# Shaping a nanobody against an Oscillibacter DUF3783 protein

A lone tryptophan marks this site on the DUF3783 domain-containing protein from Oscillibacter. It sits in a loop, on a surface that also includes a strand and helices bearing leucines and charged residues.

Target sequence: MAGKILLFGFEDLPAILAVSAAAEPFGAEAVPVARGDYGRPIAALAGLEGGAGVPYAGGPLGGRMMVLCGLEDRLAALLPVLAQAGAGPDCLKAVLTDHNRGWNALRLFEELSRERRALSGK

Starting nanobody: QLQLVESGGGLVQAGGSLRLSCTASGSTYLMGWFRQGPGKEREFVAYIIWDDGGTYYADSVKGRFTISRDNAKNTLYLQMNSLKSEDTAVYYCAAGGRSLVEFKVWGKGTRVTVSS

Folding the sequences together gives this model.
Amino acid sequence: MAGKILLFGFEDLPAILAVSAAAEPFGAEAVPVARGDYGRPIAALAGLEGGAGVPYAGGPLGGRMMVLCGLEDRLAALLPVLAQAGAGPDCLKAVLTDHNRGWNALRLFEELSRERRALSGK
Amino acid sequence: QLQLVESGGGLVQAGGSLRLSCTASGSTYLMGWFRQGPGKEREFVAYIIWDDGGTYYADSVKGRFTISRDNAKNTLYLQMNSLKSEDTAVYYCAAGGRSLVEFKVWGKGTRVTVSS
């Protein structure tokens, strides 16, 4: 599939444009996700299936997150470039997988947050 | 907490083979090998993604190195064939979370020296 980077919690245009510019050489399109869409399955947000999901009217995630779709063969080169563009460790990152494709943004953000804490050394 | 222990490094002549192992103390999804040669920056070698078992390599090692895993033992392997002097480095195992894409946890490394 074509490469996409779903962006969650990116609320300023310069940050979105920086990621978009960094992703272009990798054949990846940056796709900002509106807060109202946080209830939709990740795979639907990536354009891989239909589905309106559950309407979301809640608050922000509490941080930035991105989902890398179709870029598994480029992760080692892509991750440092994203960090240089301002999307470093403070932006939680996941790959779209069969395991998480049906989750919504809230569920995924909670899982990534839990994993970050576990890996950080307790 | 997740810990990684590498083994299998040593001295080997050019053209030879060596197999590195990395044992994780717990479950992980994204694991890989990096290396740092004398006077060089750490560089990517290979990684594997748990979900589909996909393997990915740096161009410099494609066709010579094979990454694999044993899920039951939480162990990552790097089979290194046709070794060259430029493969001399300290090899590090690195891991991330089940869904989190980052190489956050690092082993202490195992030294590989390739002599001519």

All structures and outcomes here are computed predictions, not laboratory measurements. Numbering runs sequentially along each chain, without an antibody scheme. Substitutions are always in the binder, and each mutant is built from and compared with the best design so far.

## CDR3 and the target's last helix

What does R98Q do in CDR3, the binder's third variable loop?

Result: Predicted affinity falls. R98 hydrogen bonds to target E115 through its backbone, which glutamine could also do. The mutant has no reliably modelled position, so contacts do not explain the loss.

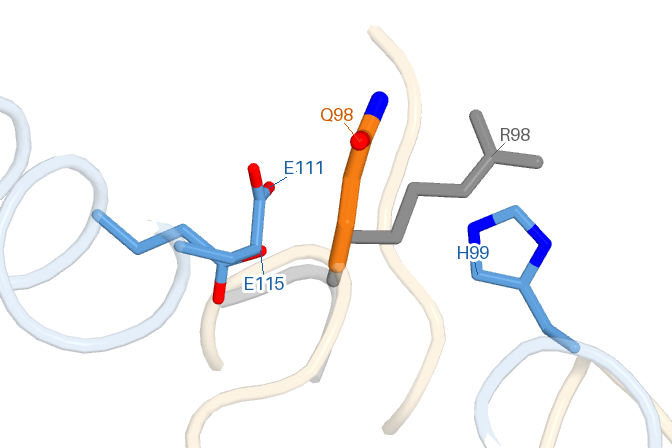
R98Q, with the old side chain in gray, the new one in orange, and target H99, E111 and E115 in blue. Here and below, any dashes link polar atoms that lie close in one sampled model; some don't hold up in repeat predictions, and the text doesn't count them.

How does G97F fare next door?

Result: It comes out behind in the prediction. G97 only grazes target E115 and L119, and the mutant cannot be placed with confidence. A large ring may crowd the loop or alter its turn.

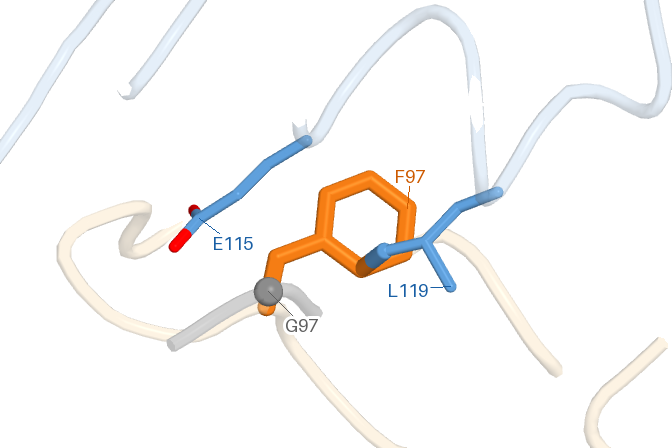
G97F beside target E115 and L119.

What follows from shortening an acid with E102D?

Result: Predicted affinity is lower. E102 forms a salt bridge with target R116. The mutant's arrangement is uncertain, but aspartate may be too short to keep that pairing.

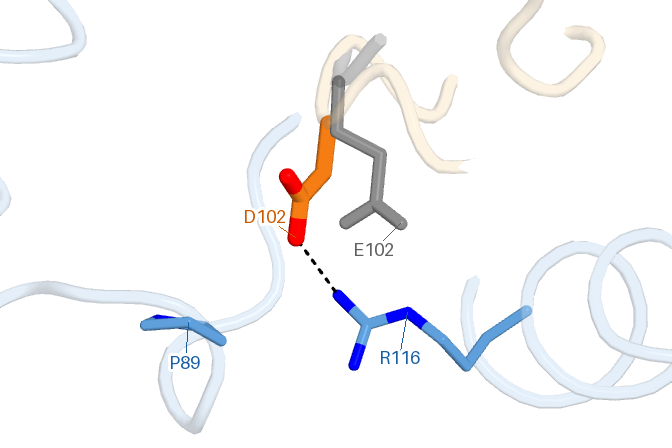
E102D with target P89 and R116.

What happens with S99Q+V105F?

Result: Predicted affinity rises, and both substitutions are carried forward. Q99 keeps serine's backbone hydrogen bond to target E115, while its longer side chain hydrogen bonds to target N100 and rests against W103, E111 and E115. F105 lies on target L119, as valine does. The new contacts suggest that glutamine contributes, though neither substitution is tested alone.

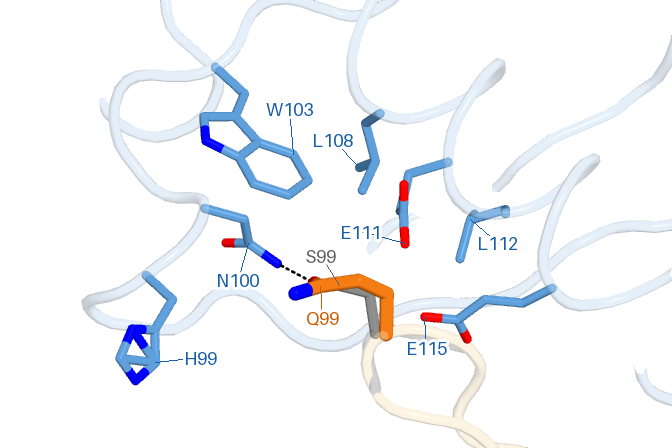
S99Q among target N100, W103, E111 and E115.

## Charged residues around the site

How does G54R, in CDR2, affect the design?

Result: It is predicted to be advantageous and is kept. Glycine has no lasting contact here, whereas arginine reaches target E72 and forms a salt bridge. Pairing with this acidic loop probably accounts for the gain.

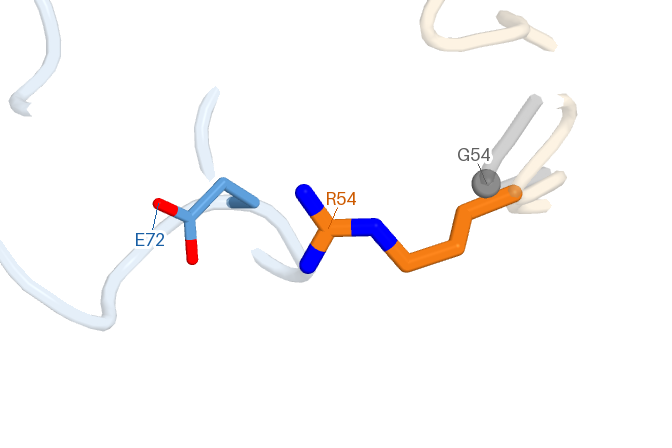
G54R with target E72.

What does reversing a charge with K104E do?

Result: The mutant comes out ahead in the prediction and becomes the best design so far. K104 touches target L119 but holds a positive charge near target R116. Glutamate gives up the leucine contact and turns that likely repulsion into a salt bridge. Elsewhere, binder E102 gains contact with target L79, and binder Q99 leaves target E111.

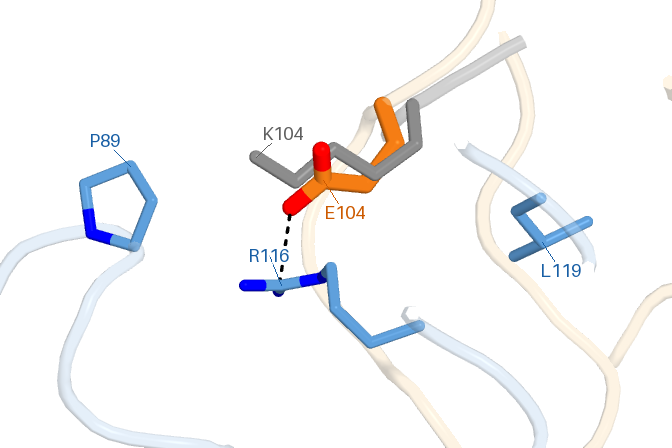
K104E near target R116 and L119.

## The tip of CDR3

What is the effect of V101K?

Result: Predicted affinity falls sharply. V101 nestles against target L75, K93, A94 and V95, and its backbone hydrogen bonds to that of K93. No dependable complex emerges for lysine, plausibly because burying a charge in this largely nonpolar spot is costly.

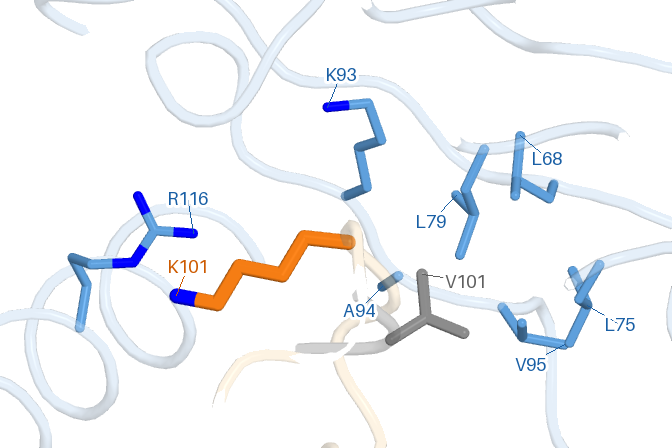
V101K laid onto the earlier design's pose, with target L75, K93, A94 and V95.

How does Y56M+Q99V+L100Y compare?

Result: It comes out far behind in the prediction. Before the change, Y56 lies against target E72 and D73, Q99 meets target N100 and W103, and L100 fits against target L112, E115 and R116. The mutant's placement is unresolved. Tyrosine may be too large for leucine's space, but any of the substitutions could be responsible.

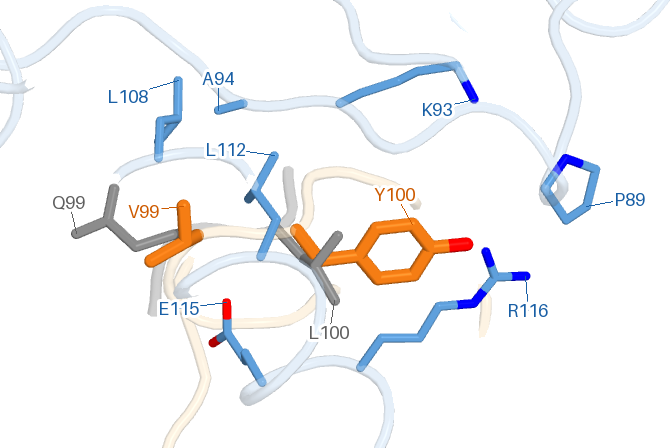
Q99V+L100Y with target L112, E115 and R116.

What comes of R98L+Q99Y?

Result: The pair is predicted to be tolerated, with no clear gain, and is not kept. Both positions retain their backbone hydrogen bonds to target E115. Tyrosine loses the bond to target N100 but stays against W103, and binder V101 picks up target L79. Nonpolar packing may offset the missing bond.

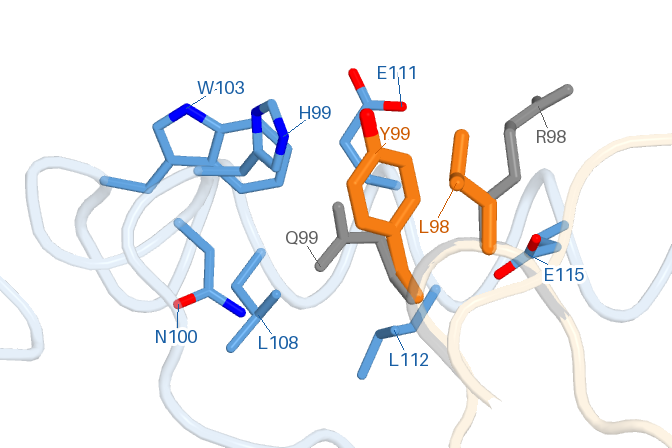
R98L+Q99Y beside target N100, W103 and E115.

## The framework and the flanks of CDR3

Where does Y47M+E102D leave the design?

Result: Predicted affinity is much lower. Framework residue Y47 hydrogen bonds to the target backbone at E72, R74 and L75 and touches L75 and A76. Methionine, lacking the hydroxyl, keeps only the packing against L75. D102 retains a salt bridge to target K93 but loses R116 and L79. New contacts from binder Q99 to target E111 and binder F103 to target L79 apparently cannot compensate.

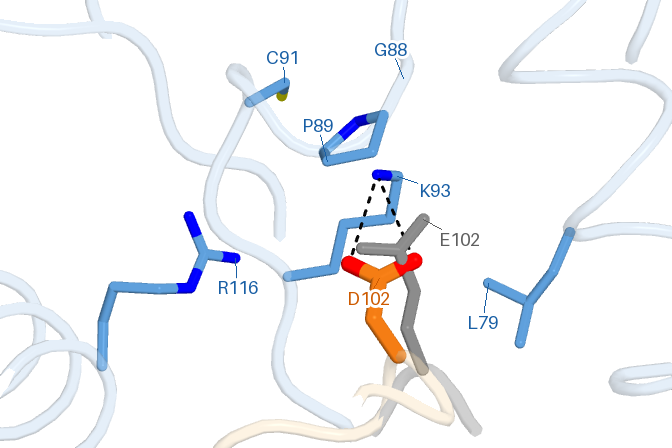
E102D with target L79, K93 and R116.

What does F105G change?

Result: Predicted affinity holds about level, and F105 stays. Glycine loses the contact with target L119, while binder E104 adds packing against target R116. The ring seems dispensable in this setting.

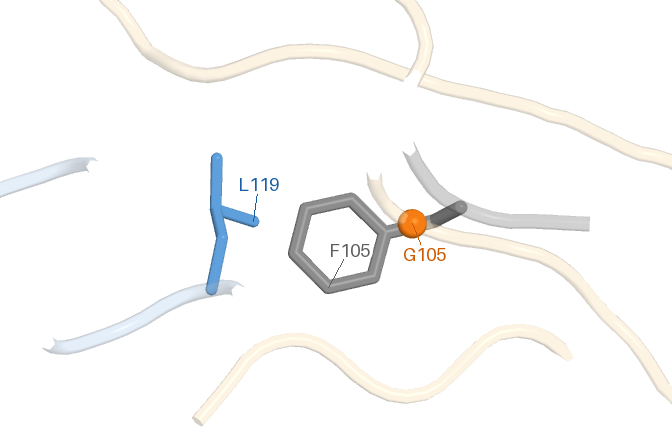
F105G beside target L119.

How do the substitutions in Q99Y+E102D behave together?

Result: They come out about even in the prediction and are not adopted. Y99 trades the hydrogen bond to target N100 for broader packing across W103, E111 and E115. D102 again pairs with target K93 and loses R116. Tyrosine may cover a cost of aspartate, or aspartate may matter less than in the starting design. Either reading casts suspicion on Y47M in the earlier pair, without isolating it.

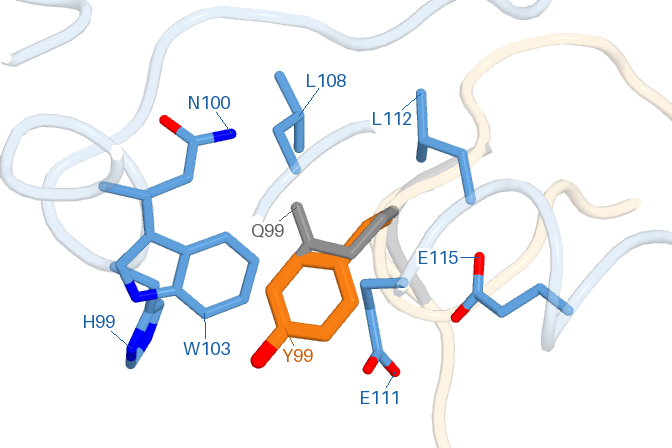
Q99Y among target N100, W103, E111 and E115.

What is the outcome of R54S+G96T+E104A?

Result: Predicted affinity is higher, and all three substitutions enter the best design so far. S54 gives up the salt bridge to target E72, A104 exchanges the one to target R116 for contact with L119, and position 96 has no stable contact before or after. Binder I49 and Q99 gain packing on target E72 and E111, respectively. Binder Y47 loses its bond to target R74, and binder E102 its packing on target L79 and K93. These contacts do not readily explain the gain, though a change in loop shape is possible.

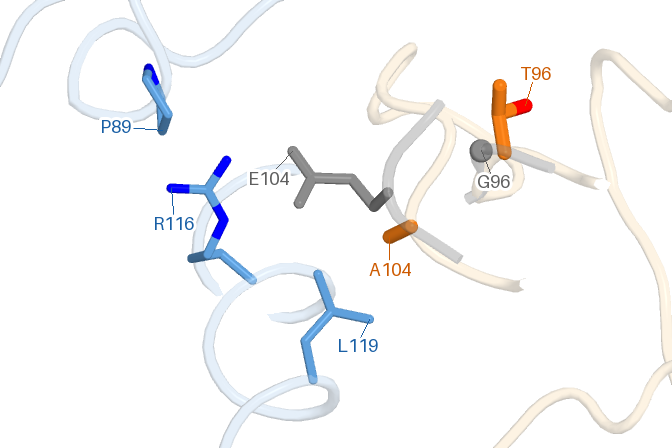
G96T+E104A with target P89, R116 and L119.

And what of G97P+R98N?

Result: Predicted affinity barely moves, so neither is retained. Proline rests on target E115, which glycine only brushes, and N98 preserves the backbone hydrogen bond to it. Position 97 can apparently hold a compact side chain.

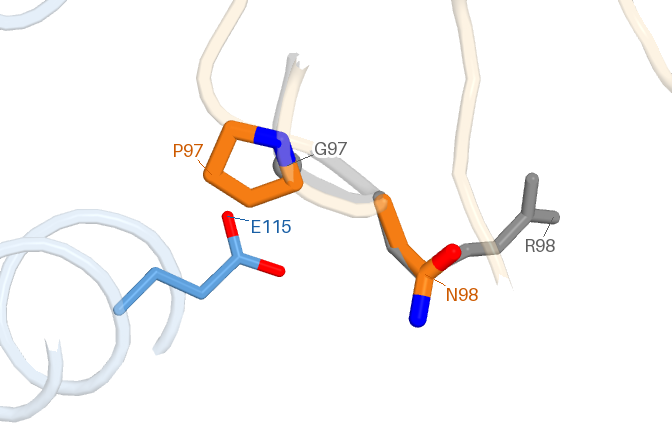
G97P+R98N next to target E115.

## Across the target's strand and helices

How does Y47I+Q99F+V101Y perform?

Result: It is predicted to be severely damaging. I47 touches target E72 and L75 but lacks tyrosine's hydrogen bonds to their backbone. F99 loses the bond to target N100 and adds contact with target H99. Y101 keeps the strand pairing, reaches target L68, L75 and L79, and hydrogen bonds to the L75 backbone. Lost polar bonds, crowding at 101, or both may outweigh the added contacts.

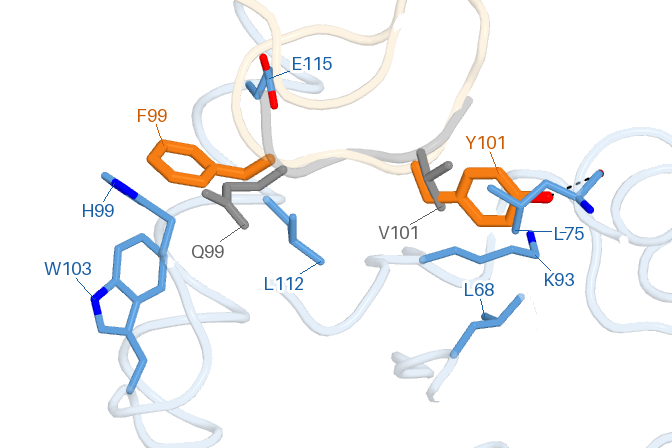
Q99F+V101Y with target L68, L75, K93, H99 and W103.

What does Q99H+V101W bring?

Result: Predicted affinity falls steeply. Histidine stays against target W103 and E111 and adds target H99, but loses the bond to N100. Tryptophan keeps valine's strand contacts and extends to target L68, L75, L78, L79 and L82. Since position 99 accepts tyrosine in other mutants, bulk at 101 is the likelier cause. Touching more residues need not mean fitting better.

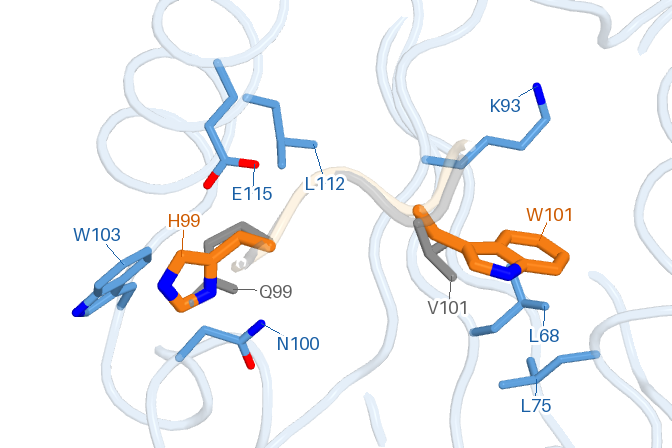
Q99H+V101W with target L68, L75, N100 and W103.

How does the design respond to L100R+E102Q?

Result: The mutant comes out well behind in the prediction, by a large margin. R100 remains against target E115 and R116 but loses leucine's contacts with L92 and L112. Q102 touches target P89 in place of the salt bridge to R116, and binder L30 gains target L75. Adding a positive charge while removing an acid near R116 is probably unfavorable, as is the lost nonpolar packing.

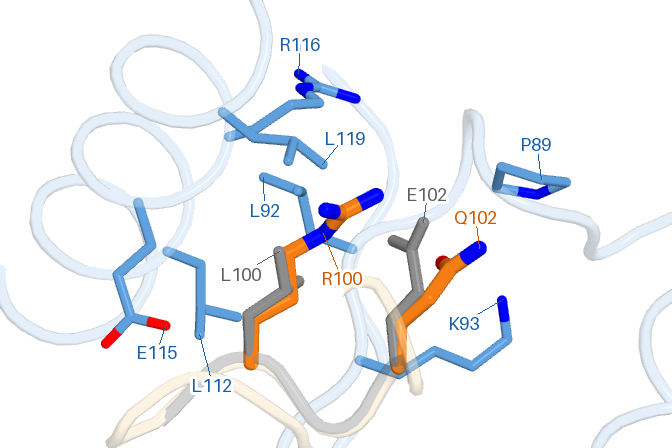
L100R+E102Q among target P89, L92, L112 and R116.

What does the charge reversal R98E do?

Result: It is predicted to be tolerated, with little change, and R98 stays. The backbone hydrogen bond to target E115 persists, suggesting that side-chain charge matters little here.

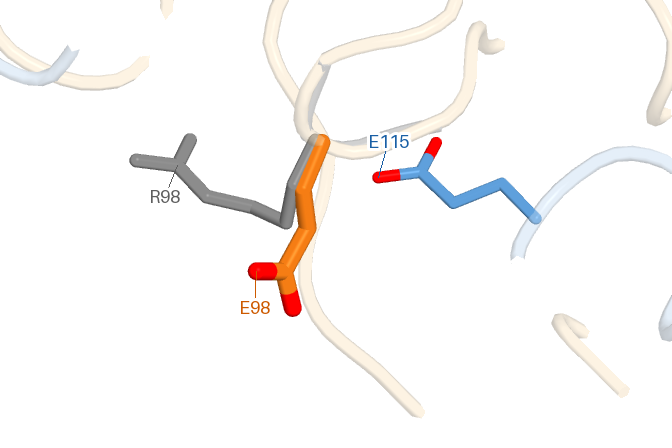
R98E beside target E115.

## The whole interface

The best design overall is the one produced by R54S+G96T+E104A. It differs from the start by G54S+G96T+S99Q+K104A+V105F, has far higher predicted affinity, and has a confidently modelled interface.

Final nanobody: QLQLVESGGGLVQAGGSLRLSCTASGSTYLMGWFRQGPGKEREFVAYIIWDDGSTYYADSVKGRFTISRDNAKNTLYLQMNSLKSEDTAVYYCAATGRQLVEFAFWGKGTRVTVSS

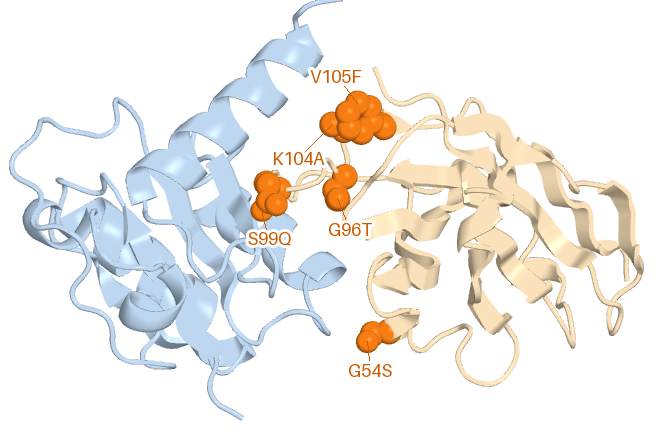
The final complex, with the target in pale blue, the binder in pale orange, and side chains that differ from the start as orange spheres.

The predictions favor a binder with modestly sized nonpolar side chains at the CDR3 tip: leucine at 100 against target L92 and L112, and valine at 101 along the strand from K93 to V95. Around them, they favor tyrosine at 47 for bonding to the target backbone, glutamate at 102 for reaching target R116, and glutamine at 99 against target N100 and W103, with tyrosine a plausible alternative.

Positions 54 and 105 appear more flexible. So does 98, which works through its backbone, although glutamine there sets back the starting design. At 104, designs with glutamate or alanine are preferred to those with lysine. The predictions disfavor lysine at 101 and phenylalanine at 97. On the less direct evidence of combined substitutions, they also argue against large rings at 100 or 101, arginine at 100, and removing the tyrosine at 47.